# Side-chain swaps in a minibinder against the repressor Rex

The target was the redox-sensing transcriptional repressor Rex from Clostridia.

Target sequence: MREQALPVREISRQALYRLPFYLSYLKKAEADGVLYISAPKVAADLDLNEVQVRKDIAKVSSCAGKPKIGYETAKLIKDLEKFLGYDNTTDAVVVGVGSLGSSLLHYDGFSECGFRIVAGFDAVNYDEEPFKKEKPVFPMRKLGELCERLKVHMAVIAVPADSAQDVCDELVKSGILAILNFTPVHLTAGPGILIQNMNIASALAVLSSHIRKELL

Starting binder sequence: SPKTPEEREYLMLAQEAIDLLEELFRRAKNADQVMDVINFVFQLEQAIADKDIQLLRNIIKQVRERLAQ

This is the structural model for those sequences.
């Protein structure tokens, strides 16, 4: 008897990161002509826990799956896209275009998360002729001006640790409202600014500390 | 205080998953691989929050397969 899709606020951050993998898988399955797909099949092909996949799909699907047949692939794709907000792509920039930042600048998978990176900024690794490039890298001094011109409100920070807070502060002054932080620094900003930790080492350190405390 | 066998298994698997993901991250060379590790870390956070031994085993299995490549 469920009438409405679950609101975005009712899904965990962790589930949000799993959903794009389901979407990529389902799009491939649809391209291969698969009309109906089951949670066990998704779990088996992605090498994921079947119970978790069932829970995730149940949270996003507008319709229950058919017994023994599963979910209509095309409809499940649409339900996932709507839940993830992919019908509205948001432009973003990356600051810090070293090895990781360059990879992030050219990473196409962000579009499945509802945004695309349209430009980069770096103190050293910037383009001499940026307007000839699909994904230009500008010098840092242009950050405020170009964020305003590009009307971007989302940014990825991949600068060295000792520059991270200063870059964060400049991004906020430039109208950025959401930051994906790939640096190891705990960034701070005023109210209304979302900062999401994307640094793997710091996340694992927190988990390790928790587990060590539980061990005695 | 002594822990049950199930609690000991959970803690051992959680620590193993952490160690394996640290290694997988150390080997990551591009954004696809970094995002793959990020997604495993979010699954691990869920598994630890729920003390979900089955999810821990699946994470460990998948990360070991990635490391074997």
């Amino acid at each position: 008897m469920r009438e409405q899709a679950l609101p975005v606020r009712e899904i965990s951050r962790q589930a949000l990161y799993r959903l794009p993998f389901y979407l990529s898988y389902l799009k491939k399955a649809e391209a291969d002509g698969v009309l109906y797909i089951s949670a066990p099949k998704v779990a088996a092909d992605l090498d994921l826990n079947e119970v978790q996949v069932r829970k995730d799909i149940a949270k996003v699907s507008s319709c229950a799956g058919k017994p023994k047949i599963g979910y209509e692939t095309a409809k499940l794709i649409k339900d996932l896209e709507k839940f993830l907000g992919y019908d509205n792509t948001t432009d973003a920039v990356v600051v810090g275009v070293g090895s990781l930042g360059s990879s992030l600048l050219h990473y196409d998978g962000f579009s499945e998360c509802g945004f695309r990176i349209v430009a980069g900024f770096d103190a050293v690794n910037y383009d001499e002729e940026p307007f000839k490039k699909e994904k230009p890298v500008f010098p840092m001094r242009k950050l405020g001006e170009l964020c305003e011109r590009l009307k971007v409100h989302m940014a990825v920070i991949a600068v060295p640790a000792d520059s991270a807070q200063d870059v964060c502060d400049e991004l906020v002054k430039s109208g950025i409202l959401a930051i994906l932080n790939f640096t190891p620094v705990h960034l701070t900003a005023g109210p209304g600014i979302l900062i999401q930790n994307m640094n793997i080492a710091s996340a694992l350190a927190v988990l390790s500390s928790h587990i060590r405390k539980e061990l005695l | 205080s002594p822990k049950t066998p199930e609690e000991r298994e959970y803690l051992m698997l959680a620590q193993e998953a952490i160690d394996l993901l640290e290694e997988l991250f150390r080997r990551a060379k591009n954004a696809d691989q970094v995002m793959d590790v990020i997604n495993f870390v979010f699954q691990l956070e869920q598994a630890i929050a729920d003390k979900d031994i089955q999810l821990l085993r699946n994470i460990i299995k998948q990360v070991r397969e990635r490391l074997a490549q």

All structures and outcomes here were computed, and none was measured.

## Round 1: glutamate 22 to arginine, lysine 61 to isoleucine

These binder swaps left predicted affinity about level, and the starting design remained the current lead. In helix 1, Arg22 rested against target Leu204 as glutamate had, but brought a like charge near target Arg212. Position 61, in helix 3, made no lasting contact either way.

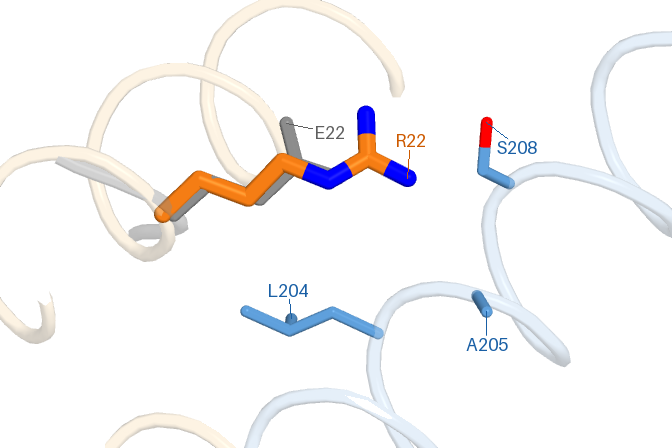
Glutamate 22 to arginine, near Leu204, Ala205 and Ser208, with the old side chain gray, the new orange and target residues blue. The close-ups each come from a single predicted structure, whose polar contacts are dashed; the text goes by what most predictions agree on, which may be fewer bonds.

## Round 2: tyrosine 10 to arginine, phenylalanine 42 to glutamine

The calculation showed no clear preference, so neither swap was kept. Tyr10 had only grazed target Ile211, and Phe42 target Gln196; their replacements made no stable contact. Elsewhere, binder Lys3 gained a salt bridge to target Glu214, while binder Ile38 lost target Phe182.

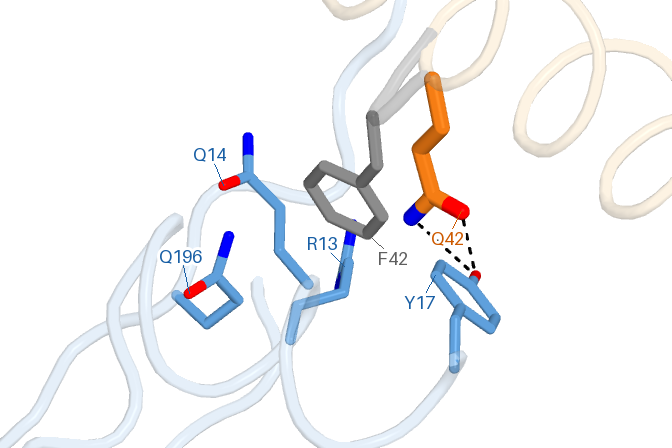
Phenylalanine 42 to glutamine, near target Tyr17 and Gln196.

## Round 3: lysine 3 to proline, leucine 21 to phenylalanine

Predicted affinity fell sharply, and the complex could not be modelled reliably. In the current lead, Lys3 reached from a loop to hydrogen-bond with the backbone of target Glu214, and Leu21 lay against target Leu204. Proline cannot donate a hydrogen bond, and phenylalanine may have been too bulky.

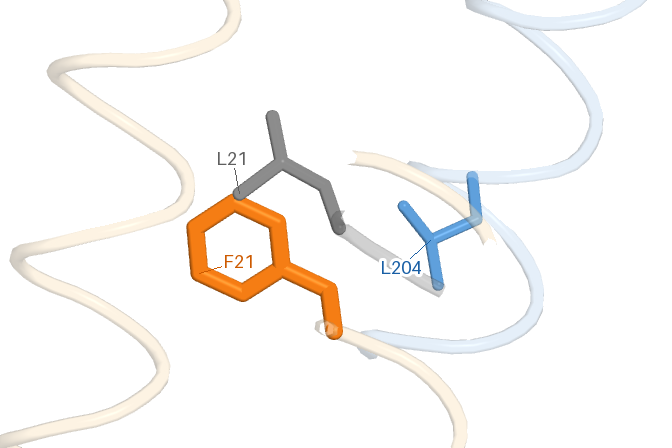
Leucine 21 to phenylalanine, beside target Leu204.

## Round 4: methionine 35 to glutamine, leucine 55 to glutamine, glutamine 62 to glutamate

This variant was strongly disfavored by the calculation and had no dependable placement. Met35, in helix 2, had nestled against target Tyr107 and Phe110, an aromatic patch that probably suits a polar amide poorly. Positions 55 and 62 had lacked steady target contacts, but could have affected the binder's fold.

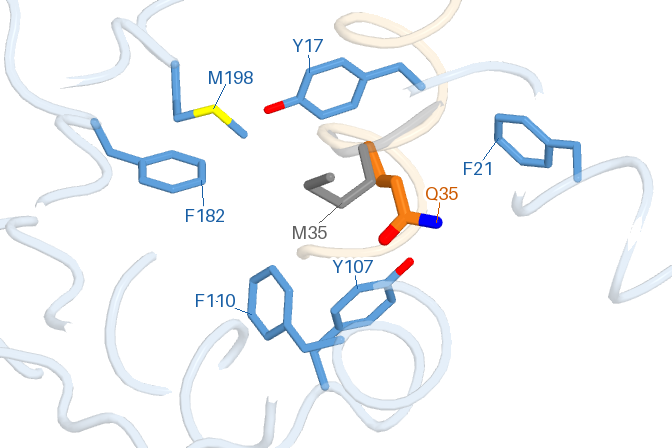
Methionine 35 to glutamine, overlaid on the earlier pose, with target Tyr107, Phe110, Phe182 and Met198.

## Round 5: leucine 11 to glutamine, valine 34 to phenylalanine

The binder was predicted to bind more weakly. Leu11 had covered target Ile211, Glu214 and Leu215; glutamine hydrogen-bonded to the Glu214 backbone but let go of Ile211. Phe34 pressed against target Leu100 and Ile200, which valine had only brushed. The nonpolar contact lost at position 11 may have outweighed these gains.

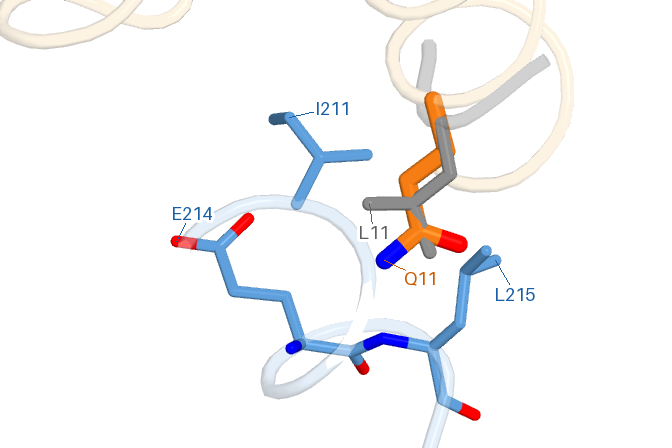
Leucine 11 to glutamine, with target Ile211, Glu214 and Leu215.

## Round 6: alanine 14 to asparagine, phenylalanine 25 to valine

Predicted affinity fell steeply, leaving the binding mode uncertain. Ala14 had sat against target Ile211, and Phe25 against target Ile200. Asparagine is polar and valine short, so either might have spoiled helix 1's nonpolar fit.

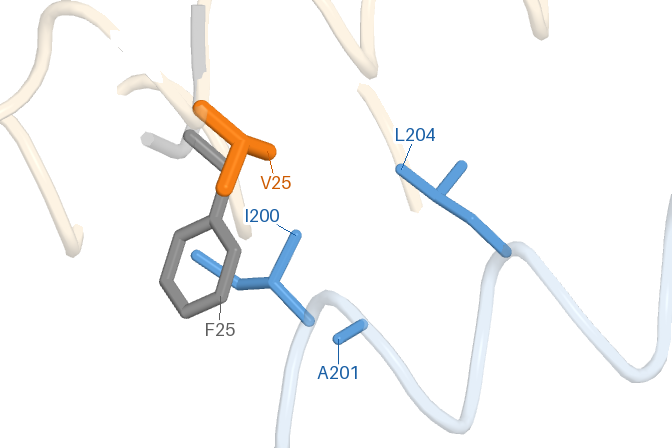
Phenylalanine 25 to valine, with target Ile200, Ala201 and Leu204.

## Round 7: glutamate 22 to tryptophan, aspartate 32 to lysine

Predicted affinity rose, and this variant became the current lead. Trp22 kept target Leu204 and added Ala201, while Lys32 leaned on target Tyr107 as aspartate had. Binder Phe25 also gained target Ala201. The broad indole plausibly covered this nonpolar surface better than glutamate or arginine, although the charge reversal at position 32 may have contributed.

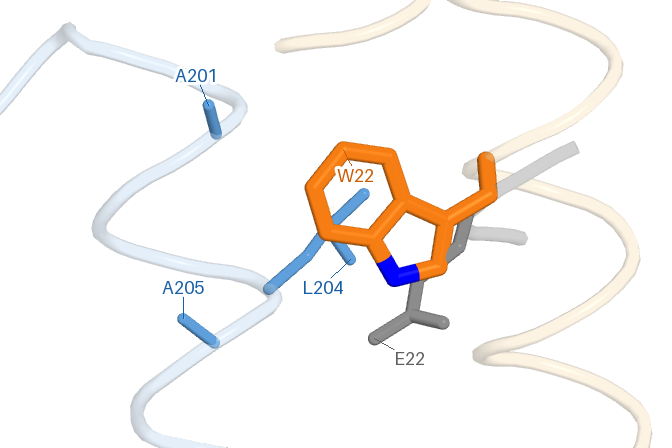
Glutamate 22 to tryptophan, with target Ala201, Leu204 and Ala205.

## Round 8: valine 41 to isoleucine, glutamine 43 to methionine

Little changed in predicted affinity, and the current lead stood. In helix 2, Ile41 extended valine's contact with target Leu204 to Ile200 and Ala203, but binder Ile48 lost target Leu207. Position 43 stayed unengaged.

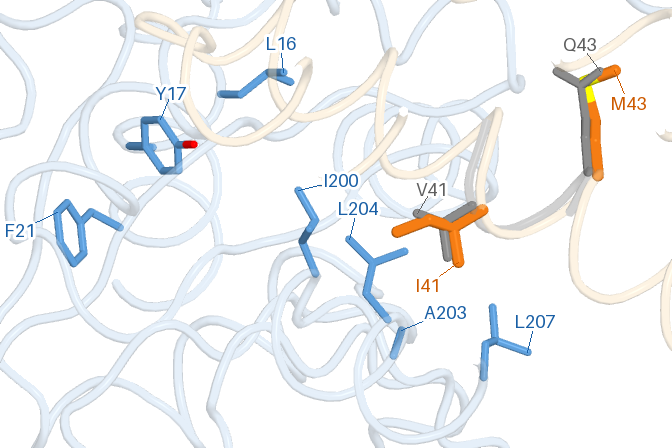
Valine 41 to isoleucine and glutamine 43 to methionine, with target Ile200, Ala203, Leu204 and Leu207.

## Round 9: lysine 3 to arginine, alanine 14 to leucine

The calculation disfavored this pair. Arg3 preserved the hydrogen bond to the target Glu214 backbone but lost Leu215. Leu14 still met target Ile211, yet binder Leu11, Ile18 and Ile48 lost target Ile211, Ser208 and Leu207, respectively. The larger residue 14 may have propped the surfaces apart.

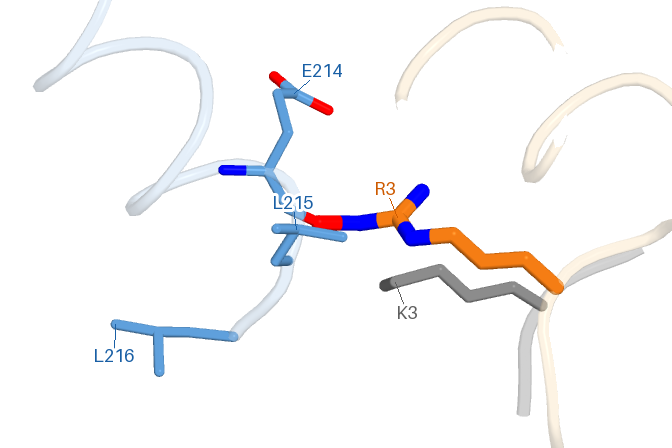
Lysine 3 to arginine, with target Glu214, Leu215 and Leu216.

## Round 10: lysine 32 to leucine, isoleucine 48 to tyrosine

Much weaker binding was predicted, with no trustworthy pose. Lys32 had touched target Tyr107, and Ile48, late in helix 2, had fitted against target Leu207 and Ile211. Tyrosine may have crowded that site, though the two swaps could not be separated.

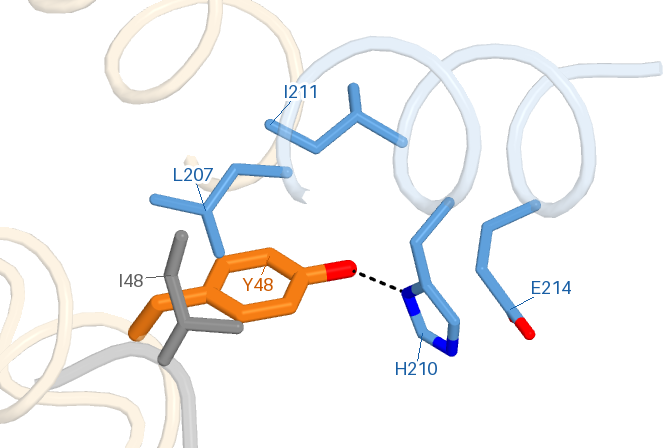
Isoleucine 48 to tyrosine, with target Leu207, His210, Ile211 and Glu214.

## Round 11: methionine 12 to arginine, phenylalanine 25 to histidine, phenylalanine 42 to glutamine

The variant was predicted to bind more tightly and took over as the current lead. Position 12 remained unengaged, His25 kept target Ile200 but lost Ala201, and Gln42 only skimmed target Tyr17, Gln196 and Met198, where phenylalanine had packed. The backbone of binder Ala31 gained a hydrogen bond to target Ser103. These mostly reduced contacts did not readily explain the improvement.

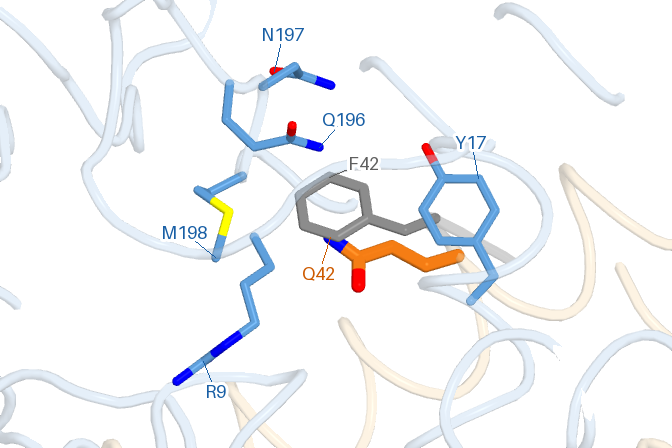
Phenylalanine 42 to glutamine, with target Tyr17, Gln196 and Met198.

## Round 12: glutamine 15 to methionine, lysine 51 to arginine

Predicted affinity held roughly steady, so both swaps were dropped. Met15 settled against target Ile211 and Arg212, where glutamine had only grazed Ile211. In a loop, Arg51 turned lysine's marginal contact with target Glu214 into a salt bridge. Added contacts thus did not guarantee a better prediction.

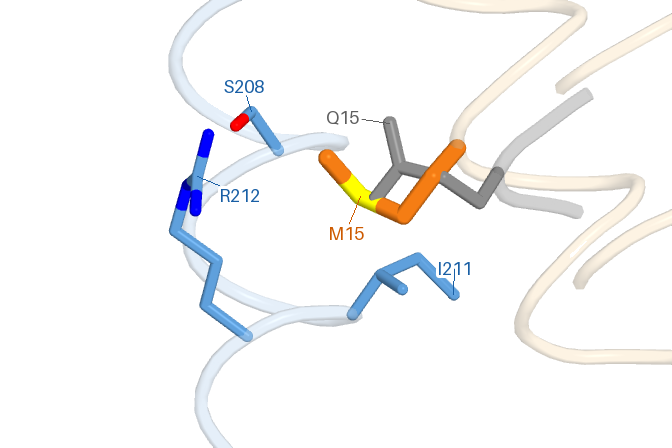
Glutamine 15 to methionine, with target Ser208, Ile211 and Arg212.

## Round 13: isoleucine 18 to leucine, histidine 25 to tryptophan

Here predicted affinity fell. Leu18 retained target Leu207, Ser208 and Ile211, Trp25 retained target Ile200, and binder Trp22 gained a hydrogen bond to target Ser208. The contacts left the decline unexplained, though side-chain shape may have mattered.

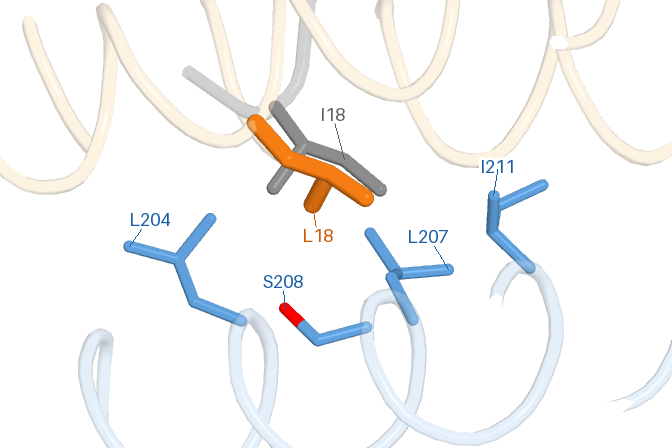
Isoleucine 18 to leucine, with target Leu204, Leu207, Ser208 and Ile211.

## Round 14: valine 34 to alanine, leucine 44 to phenylalanine, leucine 55 to asparagine

These swaps were heavily disfavored by the calculation. Ala34 kept only a faint touch on target Ile200, and Asn55 lost leucine's slight contacts with target Phe21 and Leu48. Phe44 still met target Leu207, but binder Ile48 lost Leu207, and both it and binder Leu11 lost target Ile211. The ring may have displaced its neighbors.

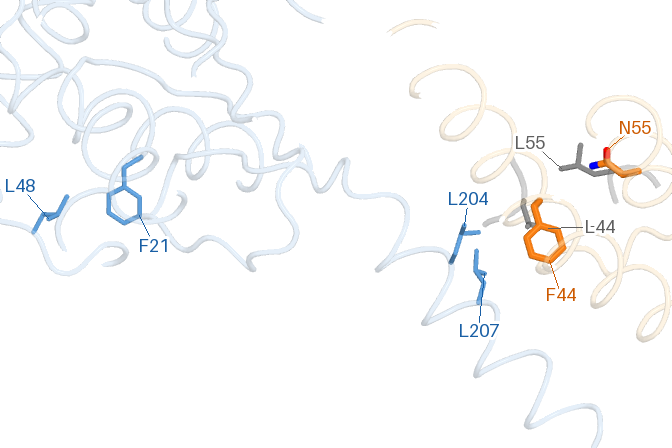
Leucine 44 to phenylalanine and leucine 55 to asparagine, with target Phe21, Leu48, Leu204 and Leu207.

## Round 15: valine 37 to isoleucine, valine 41 to isoleucine

Tighter binding was predicted, making this the current lead. Ile37 stayed on target Ile200, Ile41 added Ile200 and Ala203 to Leu204, and binder Val34 closed onto target Phe182 and Ile200, although binder Ile48 lost target Leu207. Ile41 had brought no clear gain in round 8, so the benefit may have required Ile37 or the swaps adopted since.

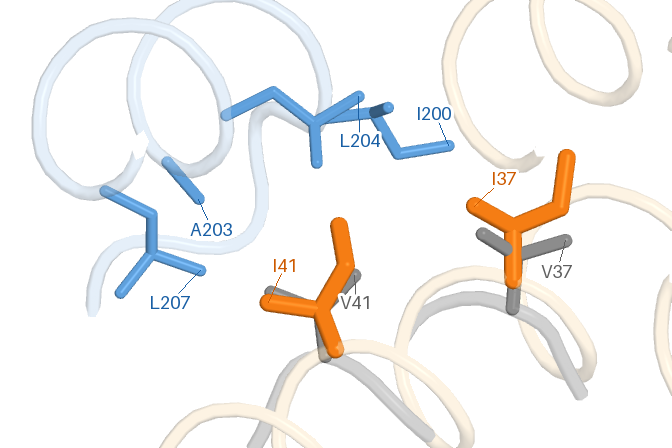
Valines 37 and 41 to isoleucine, with target Ile200, Ala203, Leu204 and Leu207.

## Round 16: leucine 21 to methionine, valine 34 to arginine

Predicted affinity fell markedly, and the binder shifted. Met21 kept target Leu204, while Arg34 kept target Ile200 but lost Phe182. Binder Ala31 lost its hydrogen bond to target Ser103 and its contact with Leu104. A long, charged side chain probably fitted poorly in valine's nonpolar niche.

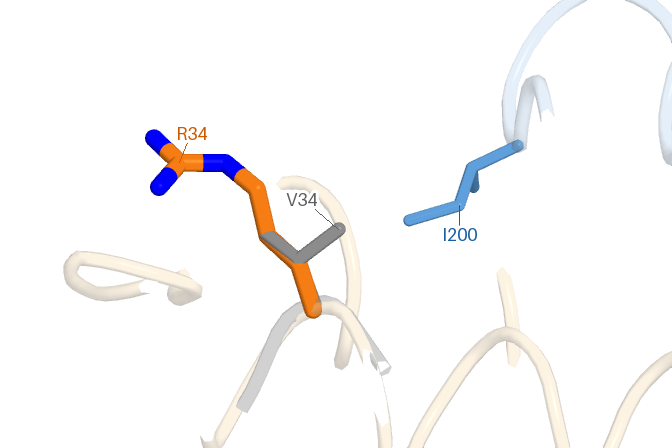
Leucine-flanked target residue Ile200 beside the valine 34 to arginine swap, with the old binder overlaid on the new pose.

## What the predictions favored

The best design combined the swaps of rounds 7, 11 and 15, and was predicted to bind far more tightly than the start, with a confidently modelled interface.

Final binder sequence: SPKTPEEREYLRLAQEAIDLLWELHRRAKNAKQVMDIINFIQQLEQAIADKDIQLLRNIIKQVRERLAQ

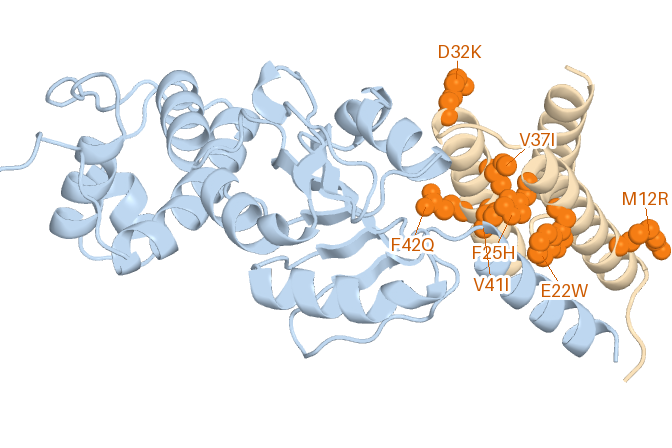
The final complex, with the target pale blue, the binder pale orange and the changed side chains as orange spheres.

The predictions favored nonpolar coverage of the target helix from Ile200 to Leu215. Binder helix 1 supplied aliphatic Leu11, Ile18 and Leu21, small Ala14, and the rings of Trp22 and His25. Helix 2 added branched Val34, Ile37, Ile38, Ile41, Leu44 and Ile48, with flexible Met35 against target Tyr107, Phe110 and Phe182. Binder Lys3 and the Ala31 backbone provided hydrogen bonds at either end.

Since swaps were always combined, individual preferences remained inferences. The calculation favored modest enlargement around target Ile200 and Ala203, and argued against extra bulk at binder positions 14, 21, 34, 44 and 48, and against polar side chains at 11, 14, 34 and 35.